# Minibinder mutations against a Bet v I/Major latex protein domain

The target was a Bet v I/Major latex protein domain-containing protein from asterids.

Target sequence: MDQLEKLETSIPISSSADKFFNFFRNDMNLLVNVVPANFQSVELISGEDGSVGAVKRWKYVLGEISLSVDLETVAIDDGARSISFKAVDGDVLVLYMTYGFTIAVSDGLVVWTIFYEKAFITAPPPDAYAAFATMASKLVDIYLLTH

Starting binder sequence: MSEESAEERAVRAAFEILLPLIDDPEDRERLKSAFEYLSRRARGRSRYKGLLLLLIQFAARIRRRARQ

Computed backbone of the complex, before any changes:
């Protein structure tokens, strides 16, 4: 029986919470322009962009290797400034039979909570993805402060 | 019959480099066991990317522990 585990990382932000949340809520495709070294492409493959149930295929670079993930938007709570995704396919699922994350934004802070179930006992926690989220959040914050 | 791919050689080299850098013996054994497990179970390009992702996660864990 596998257990759902969490890994949480918090990043201070200088952008307003509304502006920062709006980026991930409505403008997340812009990651390919804002962080082009790490976000190579995004493609809507089913559902409607901006809605729960939308599935997008992301090609990205982690640790100098190119990877792919199909992320489904599984929850949007505009009042709480949170949005959640789940991997329905992709390279990450080699290590984790369940993988997803919630981005929650408050004044001065973004919190990423990664939820995962290890695909095998010795699978490591997803520290590289937490570091990736931290880097992306810092760069998005800079982008928003200068645009 | 072709030799081991450049990707497979790179993964094995990365594993050999990373393994002695792990100070915690439990983490070192976990990496060895995980690497062996995935080497037997993963196929083709998925095997290569899965093994690389495994090594990336362990490297990130070492870096996080060193900073904290």
């Amino acid at each position: 029986m596998d257990q759902l585990e969490k890994l949480e990382t918090s990043i201070p932000i200088s952008s307003s919470a509304d502006k920062f949340f709006n980026f991930f809520r409505n403008d997340m495709n812009l990651l390919v322009n804002v962080v082009p070294a790490n976000f190579q492409s995004v493609e809507l493959i089913s559902g409607e962009d901006g809605s729960v149930g939308a599935v997008k295929r992301w090609k990205y670079v982690l640790g100098e290797i190119s990877l792919s993930v199909d992320l489904e938007t599984v929850a949007i709570d505009d009042g709480a400034r949170s949005i959640s995704f789940k991997a329905v396919d992709g390279d990450v699922l080699v290590l984790y039979m369940t993988y997803g994350f919630t981005i929650a934004v408050s004044d001065g802070l973004v919190v990423w909570t990664i939820f995962y179930e290890k695909a095998f006992i010795t699978a490591p926690p997803p520290d590289a993805y937490a570091a990736f989220a931290t880097m992306a959040s810092k760069l998005v914050d800079i982008y928003l402060l200068t645009h | 019959m072709s030799e081991e791919s450049a990707e497979e050689r790179a993964v094995r080299a990365a594993f050999e480099i990373l393994l002695p850098l792990i100070d915690d013996p439990e983490d070192r054994e976990r990496l060895k066991s995980a690497f062996e497990y995935l080497s037997r179970r993963a196929r083709g390009r998925s095997r290569y990317k899965g093994l690389l992702l495994l090594l990336i996660q362990f490297a990130a864990r070492i870096r996080r522990r060193a900073r904290q």

All structures and binding effects described here were computed, and none was measured.

## K49R, L53V and Q57W

The starting binder served as the first template, and these mutations all fell in its helix 3. K49 had hydrogen-bonded to the backbone of target S66 and touched target D91, while L53 lay against target L95 and Y129. Q57 had hydrogen-bonded to target Y96 and the D127 and A128 backbone, beside target P124 and P126.

According to the prediction, the mutant bound far worse than the template, and it was dropped. No reliable bound arrangement emerged. Tryptophan may have been too bulky for the glutamine's site, but the mutations could not be judged separately.

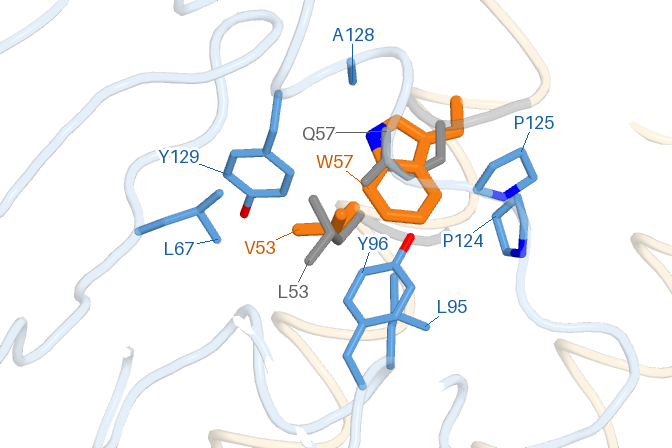
Q57W and L53V near target L95, Y96, P124 and Y129, with old side chains in gray, new ones in orange and target residues in blue. Each close-up shows one of several predicted models, with close polar atoms joined by dashes; a bond that most other predictions lack is treated as absent in the text.

## L52E, L53I and F58L

In binder helix 3, L52 had rested on target I65, L53 on target L95 and Y129, and F58 on target P124.

The computed verdict was a severely impaired binder, so the template stayed. The mutant could not be placed on the target with confidence. A charge against nonpolar I65 was a plausible cause, as were the altered shapes at 53 and 58.

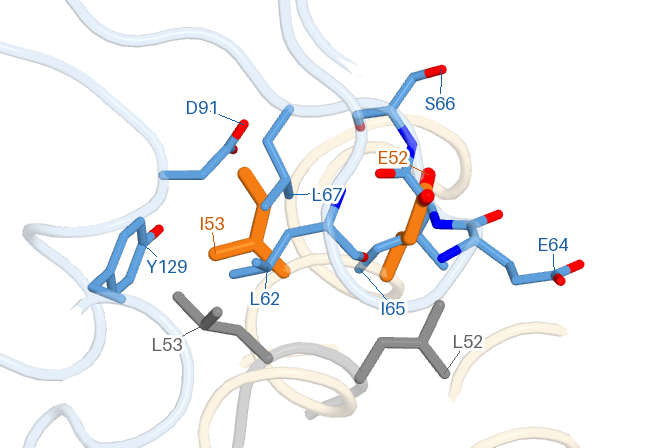
L52E and L53I laid onto the template's pose, near target I65, L67 and Y129.

## S33L and R61K

S33, in binder helix 2, had only grazed target T122. R61, in helix 3, had made similarly faint contact with target P125 and D127.

Predicted binding stayed about where it was, and neither mutation was kept. L33 settled against T122, while K61 just brushed D127. The added contact was probably too peripheral to matter.

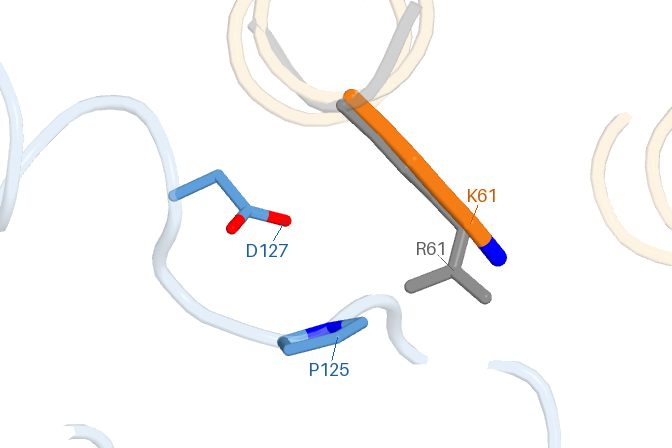
R61K beside target P125 and D127.

## A34I and Q57L

Binder A34, in helix 2, had sat against target F120 and T122. Q57 had supplied helix 3's hydrogen bonds to target Y96 and the D127 and A128 backbone.

Following these mutations, predicted binding was greatly reduced, and the mutant was discarded. Its position on the target was uncertain. Leucine's side chain cannot form hydrogen bonds, and isoleucine may have crowded a spot suited to alanine. Either could have explained the loss.

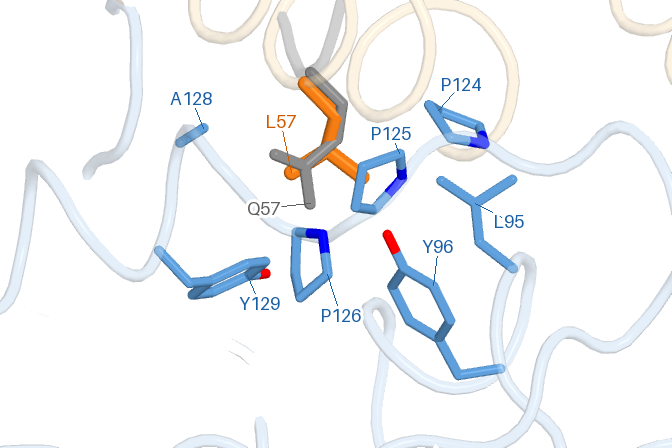
Q57L among target Y96, P124, P126 and A128.

## Y37H, Q57E and R61Y

Y37, in binder helix 2, had leaned on target F120. In helix 3, Q57 had hydrogen-bonded to target Y96 and the nearby backbone, and R61 had scarcely reached target P125 and D127.

The mutant was predicted to bind better than the template and replaced it. H37 stayed on F120, and Y61 lay against P125. E57 gave up the Y96 bond but hydrogen-bonded to the backbone of target D127, A128 and Y129, and added contact with target L95. Binder R30 also gained bonds to the backbone of target T122 and A123.

A carboxylate suits the free backbone NH groups at the start of a helix, which was where E57 sat, and aromatic rings stack well on proline. Both may have helped, though neither was tested alone.

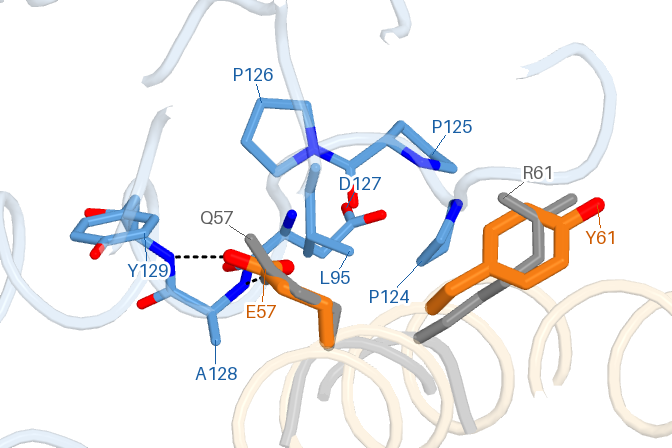
Q57E and R61Y along the target stretch from P124 to Y129.

## L38I and L52F

In the new template, L38 of helix 2 had touched target V94 and F120, and L52 of helix 3 had touched target I65.

The modelled verdict was an improved binder, and both mutations were carried forward. I38 and F52 kept the same partners, so the contacts did not explain the gain. A closer fit on these nonpolar surfaces was one possibility.

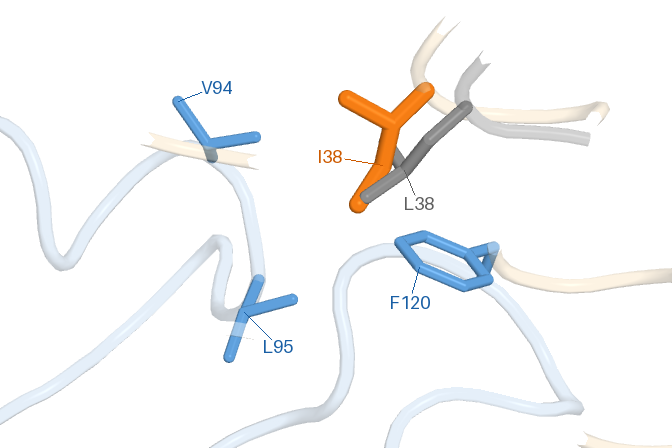
L38I near target V94, L95 and F120.

## H37F and R45S

Binder H37 had rested on target F120, while R45, in helix 3, had no lasting contact with the target.

Computed binding held roughly steady, and the template was retained. F37 also lay on F120, and S45 made no stable contact. Either ring appeared adequate at position 37.

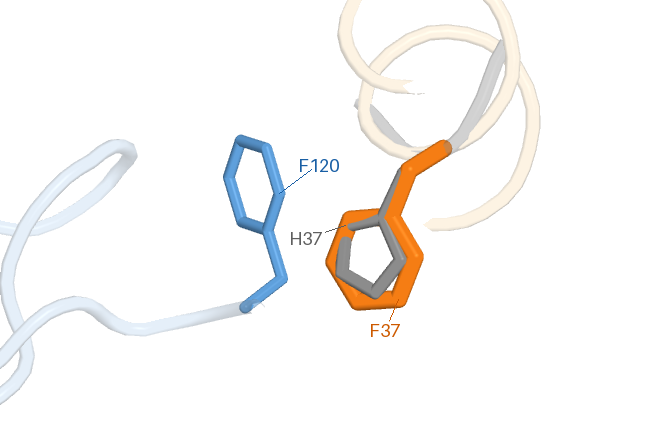
H37F beside target F120.

## S5E and A42L

Neither S5, in binder helix 1, nor A42, in the loop between helices 2 and 3, had touched the target consistently.

With these mutations, predicted binding was enhanced, and the mutant became the template. L42 reached target V94, while E5 stayed out of the interface. Binder Y48 picked up contact with target I65 as binder I56 lost it. Extra nonpolar coverage by the longer leucine was the likeliest reason, although a contribution from E5 could not be excluded.

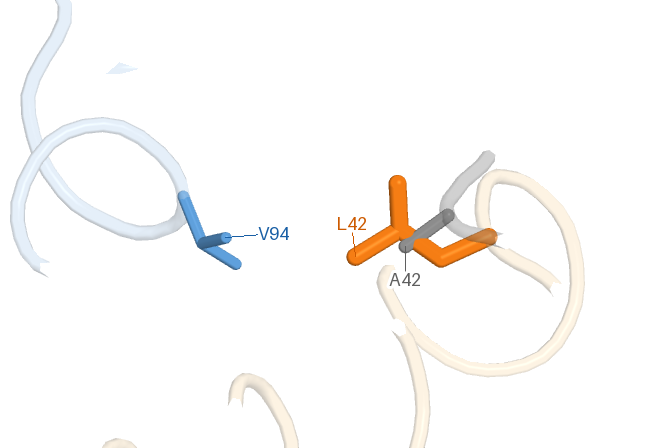
A42L next to target V94.

## K49R and F58M

Binder K49 had lain along target I65, L67 and D91 and hydrogen-bonded to the target S66 backbone. F58 had covered target P124.

According to the prediction, this mutant bound much more weakly than the template, and it was set aside. R49 formed a salt bridge with D91 but lost the S66 bond. M58 no longer held P124, and binder Y61 came off target P125. The salt bridge apparently could not make up for these losses.

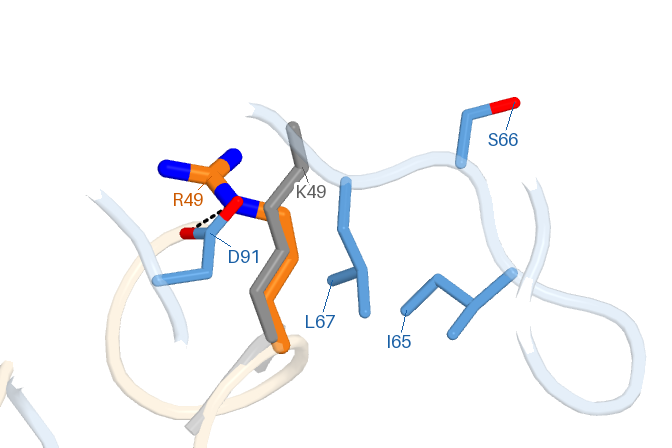
K49R near target I65, S66, L67 and D91.

## F15K, R30M and F58M

F15, in binder helix 1, had no regular target contact. R30, in helix 2, had touched target T122 and hydrogen-bonded to the T122 and A123 backbone, close to the like charge of target K118. F58 had sat on target P124.

The predicted verdict was a badly impaired binder, and nothing was kept. M30 and M58 both touched P124. Although R30's bonds were gone, binder S33 now hydrogen-bonded to target T122, and binder R41 to the target L93 backbone. These contacts did not readily explain so large a drop. K15 remained outside the interface and may have disturbed the binder's own fold.

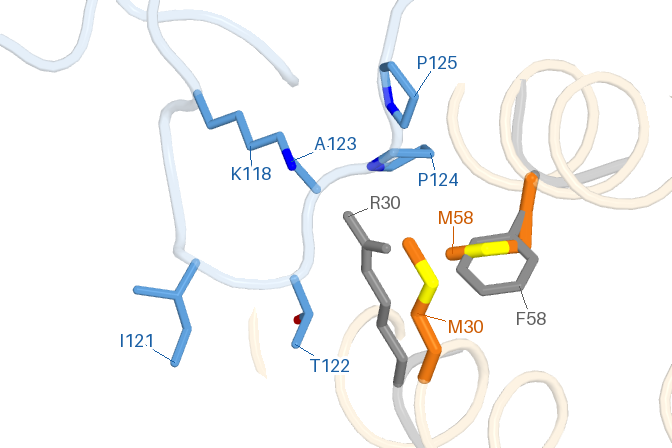
R30M and F58M near target K118, T122, A123 and P124.

## K49R, I56V and F58M

In binder helix 3, K49 had bonded to the target S66 backbone, I56 had touched target L62 and G63, and F58 had touched target P124.

Predicted binding went down sharply, leaving the template in place. R49 again exchanged the S66 bond for a salt bridge with target D91, the shorter V56 reached only L62, and M58 left P124. Binder L54 also lost target L95, and R30 lost its bond to target A123. The nonpolar interface seemed to have loosened broadly.

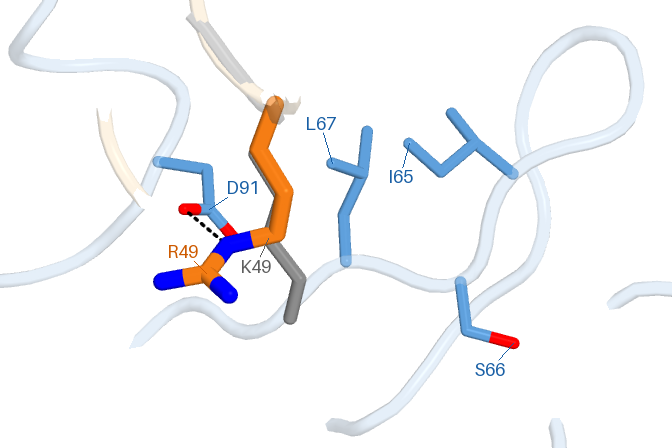
K49R with target I65, S66, L67 and D91.

## R30M, K49R and F58M

Binder R30 had bonded to the backbone of target T122 and A123, K49 had bonded to that of target S66, and F58 had rested on target P124.

Following these mutations, computed binding was essentially unaltered, and the template was unchanged. R49 formed a salt bridge with target D91, M30 touched T122 and P124, M58 held P124, and binder S33 hydrogen-bonded to T122.

Only R30M distinguished this from the K49R and F58M mutant, so it appeared to compensate, perhaps by helping to cover P124 or by removing a positive charge near target K118. The comparison also made F15K a stronger suspect in its own mutant.

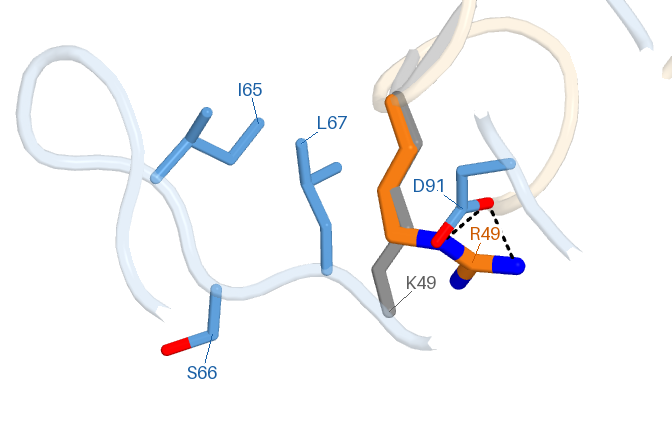
K49R alongside target I65, S66, L67 and D91.

## S33E and F58M

In the template, binder S33 had touched target T122, and F58 had touched target P124.

The mutant was predicted to bind far worse than the template and was not kept. E33 stayed on T122, but M58 lost P124. Binder I38, K49 and L54 lost target V94, L67 and L95, respectively. K49 gained a salt bridge with target D91, while binder E57 came close to the like charge of target D127. Without M30, methionine again seemed a poor substitute for the ring at 58, though E33 may have contributed.

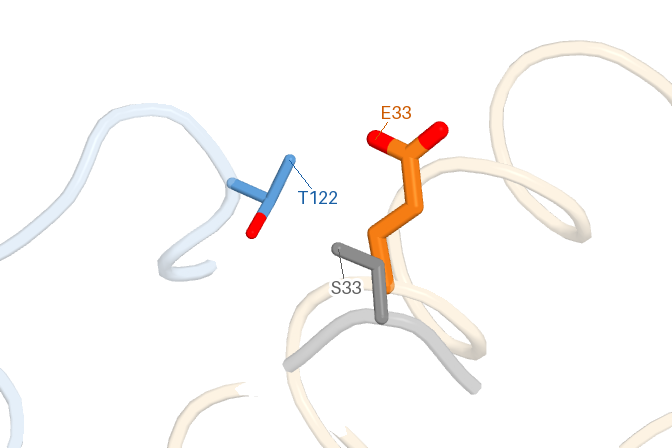
S33E beside target T122.

## E36D and R63E

Binder E36, in helix 2, and R63, in helix 3, had made no persistent contact with the target.

The computed verdict was an equivalent binder, so the template stood. Neither new side chain engaged the target, which probably explained why even a charge reversal was tolerated.

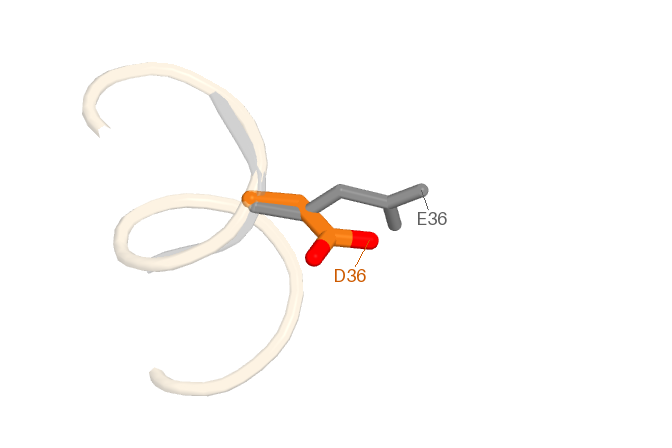
E36D, with no target residue close enough to be drawn.

## L21A and R30M

L21, in binder helix 1, had been outside the interface. R30 had bonded to the backbone of target T122 and A123, near target K118.

Modelled binding stayed about level, and the mutations were not adopted. A21 made no steady contact, M30 lay on target T122 and P124, and binder E57 lost its contact with P124. Nonpolar contact and relief of charge repulsion may have balanced the missing hydrogen bonds.

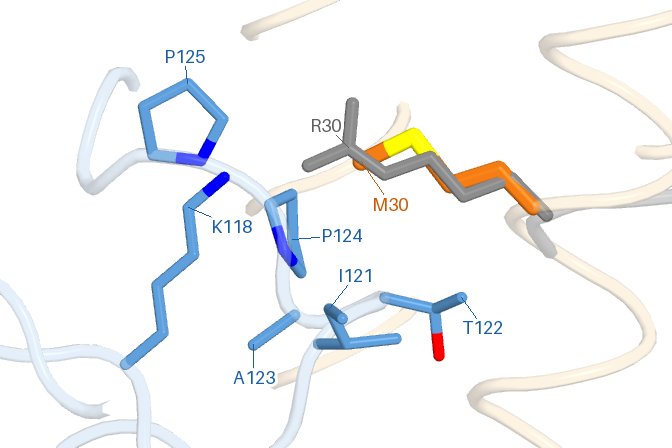
R30M near target K118, T122, A123 and P124.

## H37K, K49R and F58D

Binder H37 had rested on target F120, and F58 on target P124. K49 had run along target I65, L67 and D91 and bonded to the target S66 backbone.

After these mutations, predicted binding was drastically reduced, and the mutant was dropped. No dependable complex was obtained. Replacing rings with charged side chains against nonpolar F120 and P124 was a likely cause, although the individual effects were unresolved.

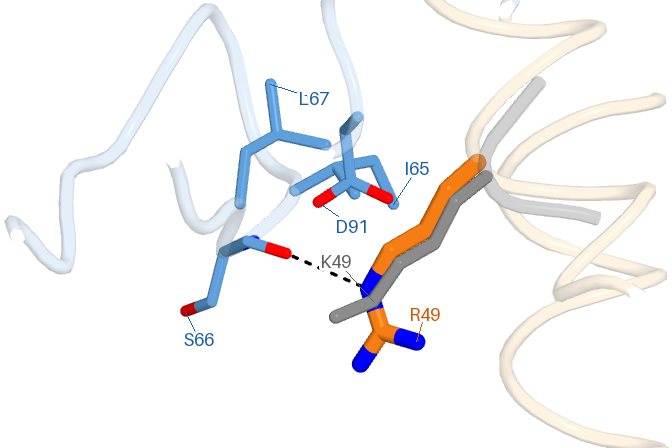
K49R by target I65, S66, L67 and D91.

## R30M and K32R

In binder helix 2, R30 had bonded to the backbone of target T122 and A123, whereas K32 had no stable target contact.

According to the prediction, this mutant bound much like the template, which was retained. R32 stayed uninvolved, while M30 again touched target T122 and P124 and binder E57 lost P124. This supported reading R30M as a roughly even trade.

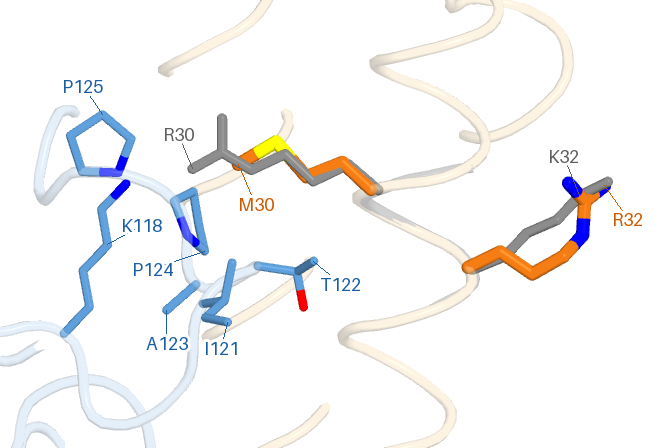
R30M and K32R, with target K118, T122, A123 and P124.

## I38W and L53H

I38, in binder helix 2, had touched target V94 and F120. L53, in helix 3, had lain against target L95 and Y129.

The predicted verdict was a strongly impaired binder, and both mutations were discarded. W38 hydrogen-bonded to the V94 backbone and touched target L95, F120 and A123. H53 hydrogen-bonded to Y129, kept L95 and reached target L67 and D91. Around target I65, binder Y48 lost contact and I56 regained it while leaving target G63. The added contacts may have come at the price of crowding and of burying a polar ring in a largely nonpolar site.

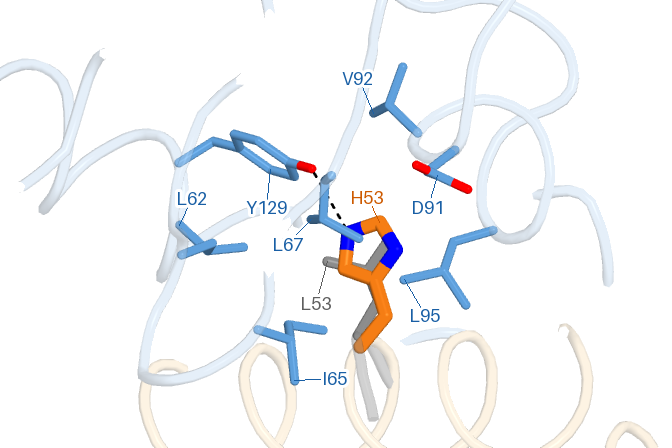
L53H among target L67, D91, L95 and Y129.

## The final design and what the target favors

The best design carried S5E, Y37H, L38I, A42L, L52F, Q57E and R61Y. It was predicted to bind far better than the starting binder, with a confidently modelled interface.

Final binder sequence: MSEEEAEERAVRAAFEILLPLIDDPEDRERLKSAFEHISRRLRGRSRYKGLFLLLIEFAAYIRRRARQ

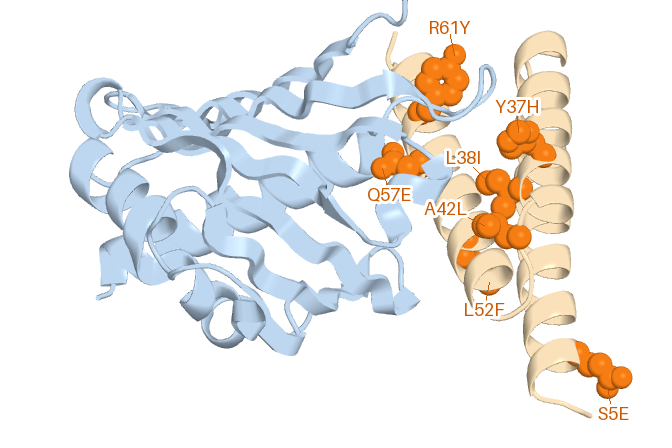
The whole final complex, with the target in pale blue, the binder in pale orange and side chains that differ from the start as orange spheres.

The predictions favored mostly nonpolar contact from binder helices 2 and 3, with a few polar anchors. Because mutations came in groups, preferences at single positions remained inferences.

On helix 2 and the following loop, the favored set was a small A34 and a ring at 37 against target F120, with I38 and L42 on target V94. Position 30 accepted arginine or methionine beside target T122. On helix 3, it was Y48 and F52 on target I65, L53 and L54 on target L95, I56 on target L62 and G63, and the aromatic F58 and Y61 on target P124 and P125. The anchors were binder K49 at the target S66 backbone, E57 at the backbone of target D127 to Y129, and R64 paired with target D127.

The predictions argued against charges at binder positions 15, 37, 52 and 58, nonpolar residues at 57, extra bulk at 34 and 38, and replacing L53. Methionine at 58 was tolerated only in the mutant that also carried M30 and R49. Added hydrogen bonds or salt bridges did not ensure better predicted binding, so the safer course was to preserve the nonpolar fit on target I65, V94, L95, F120 and P124.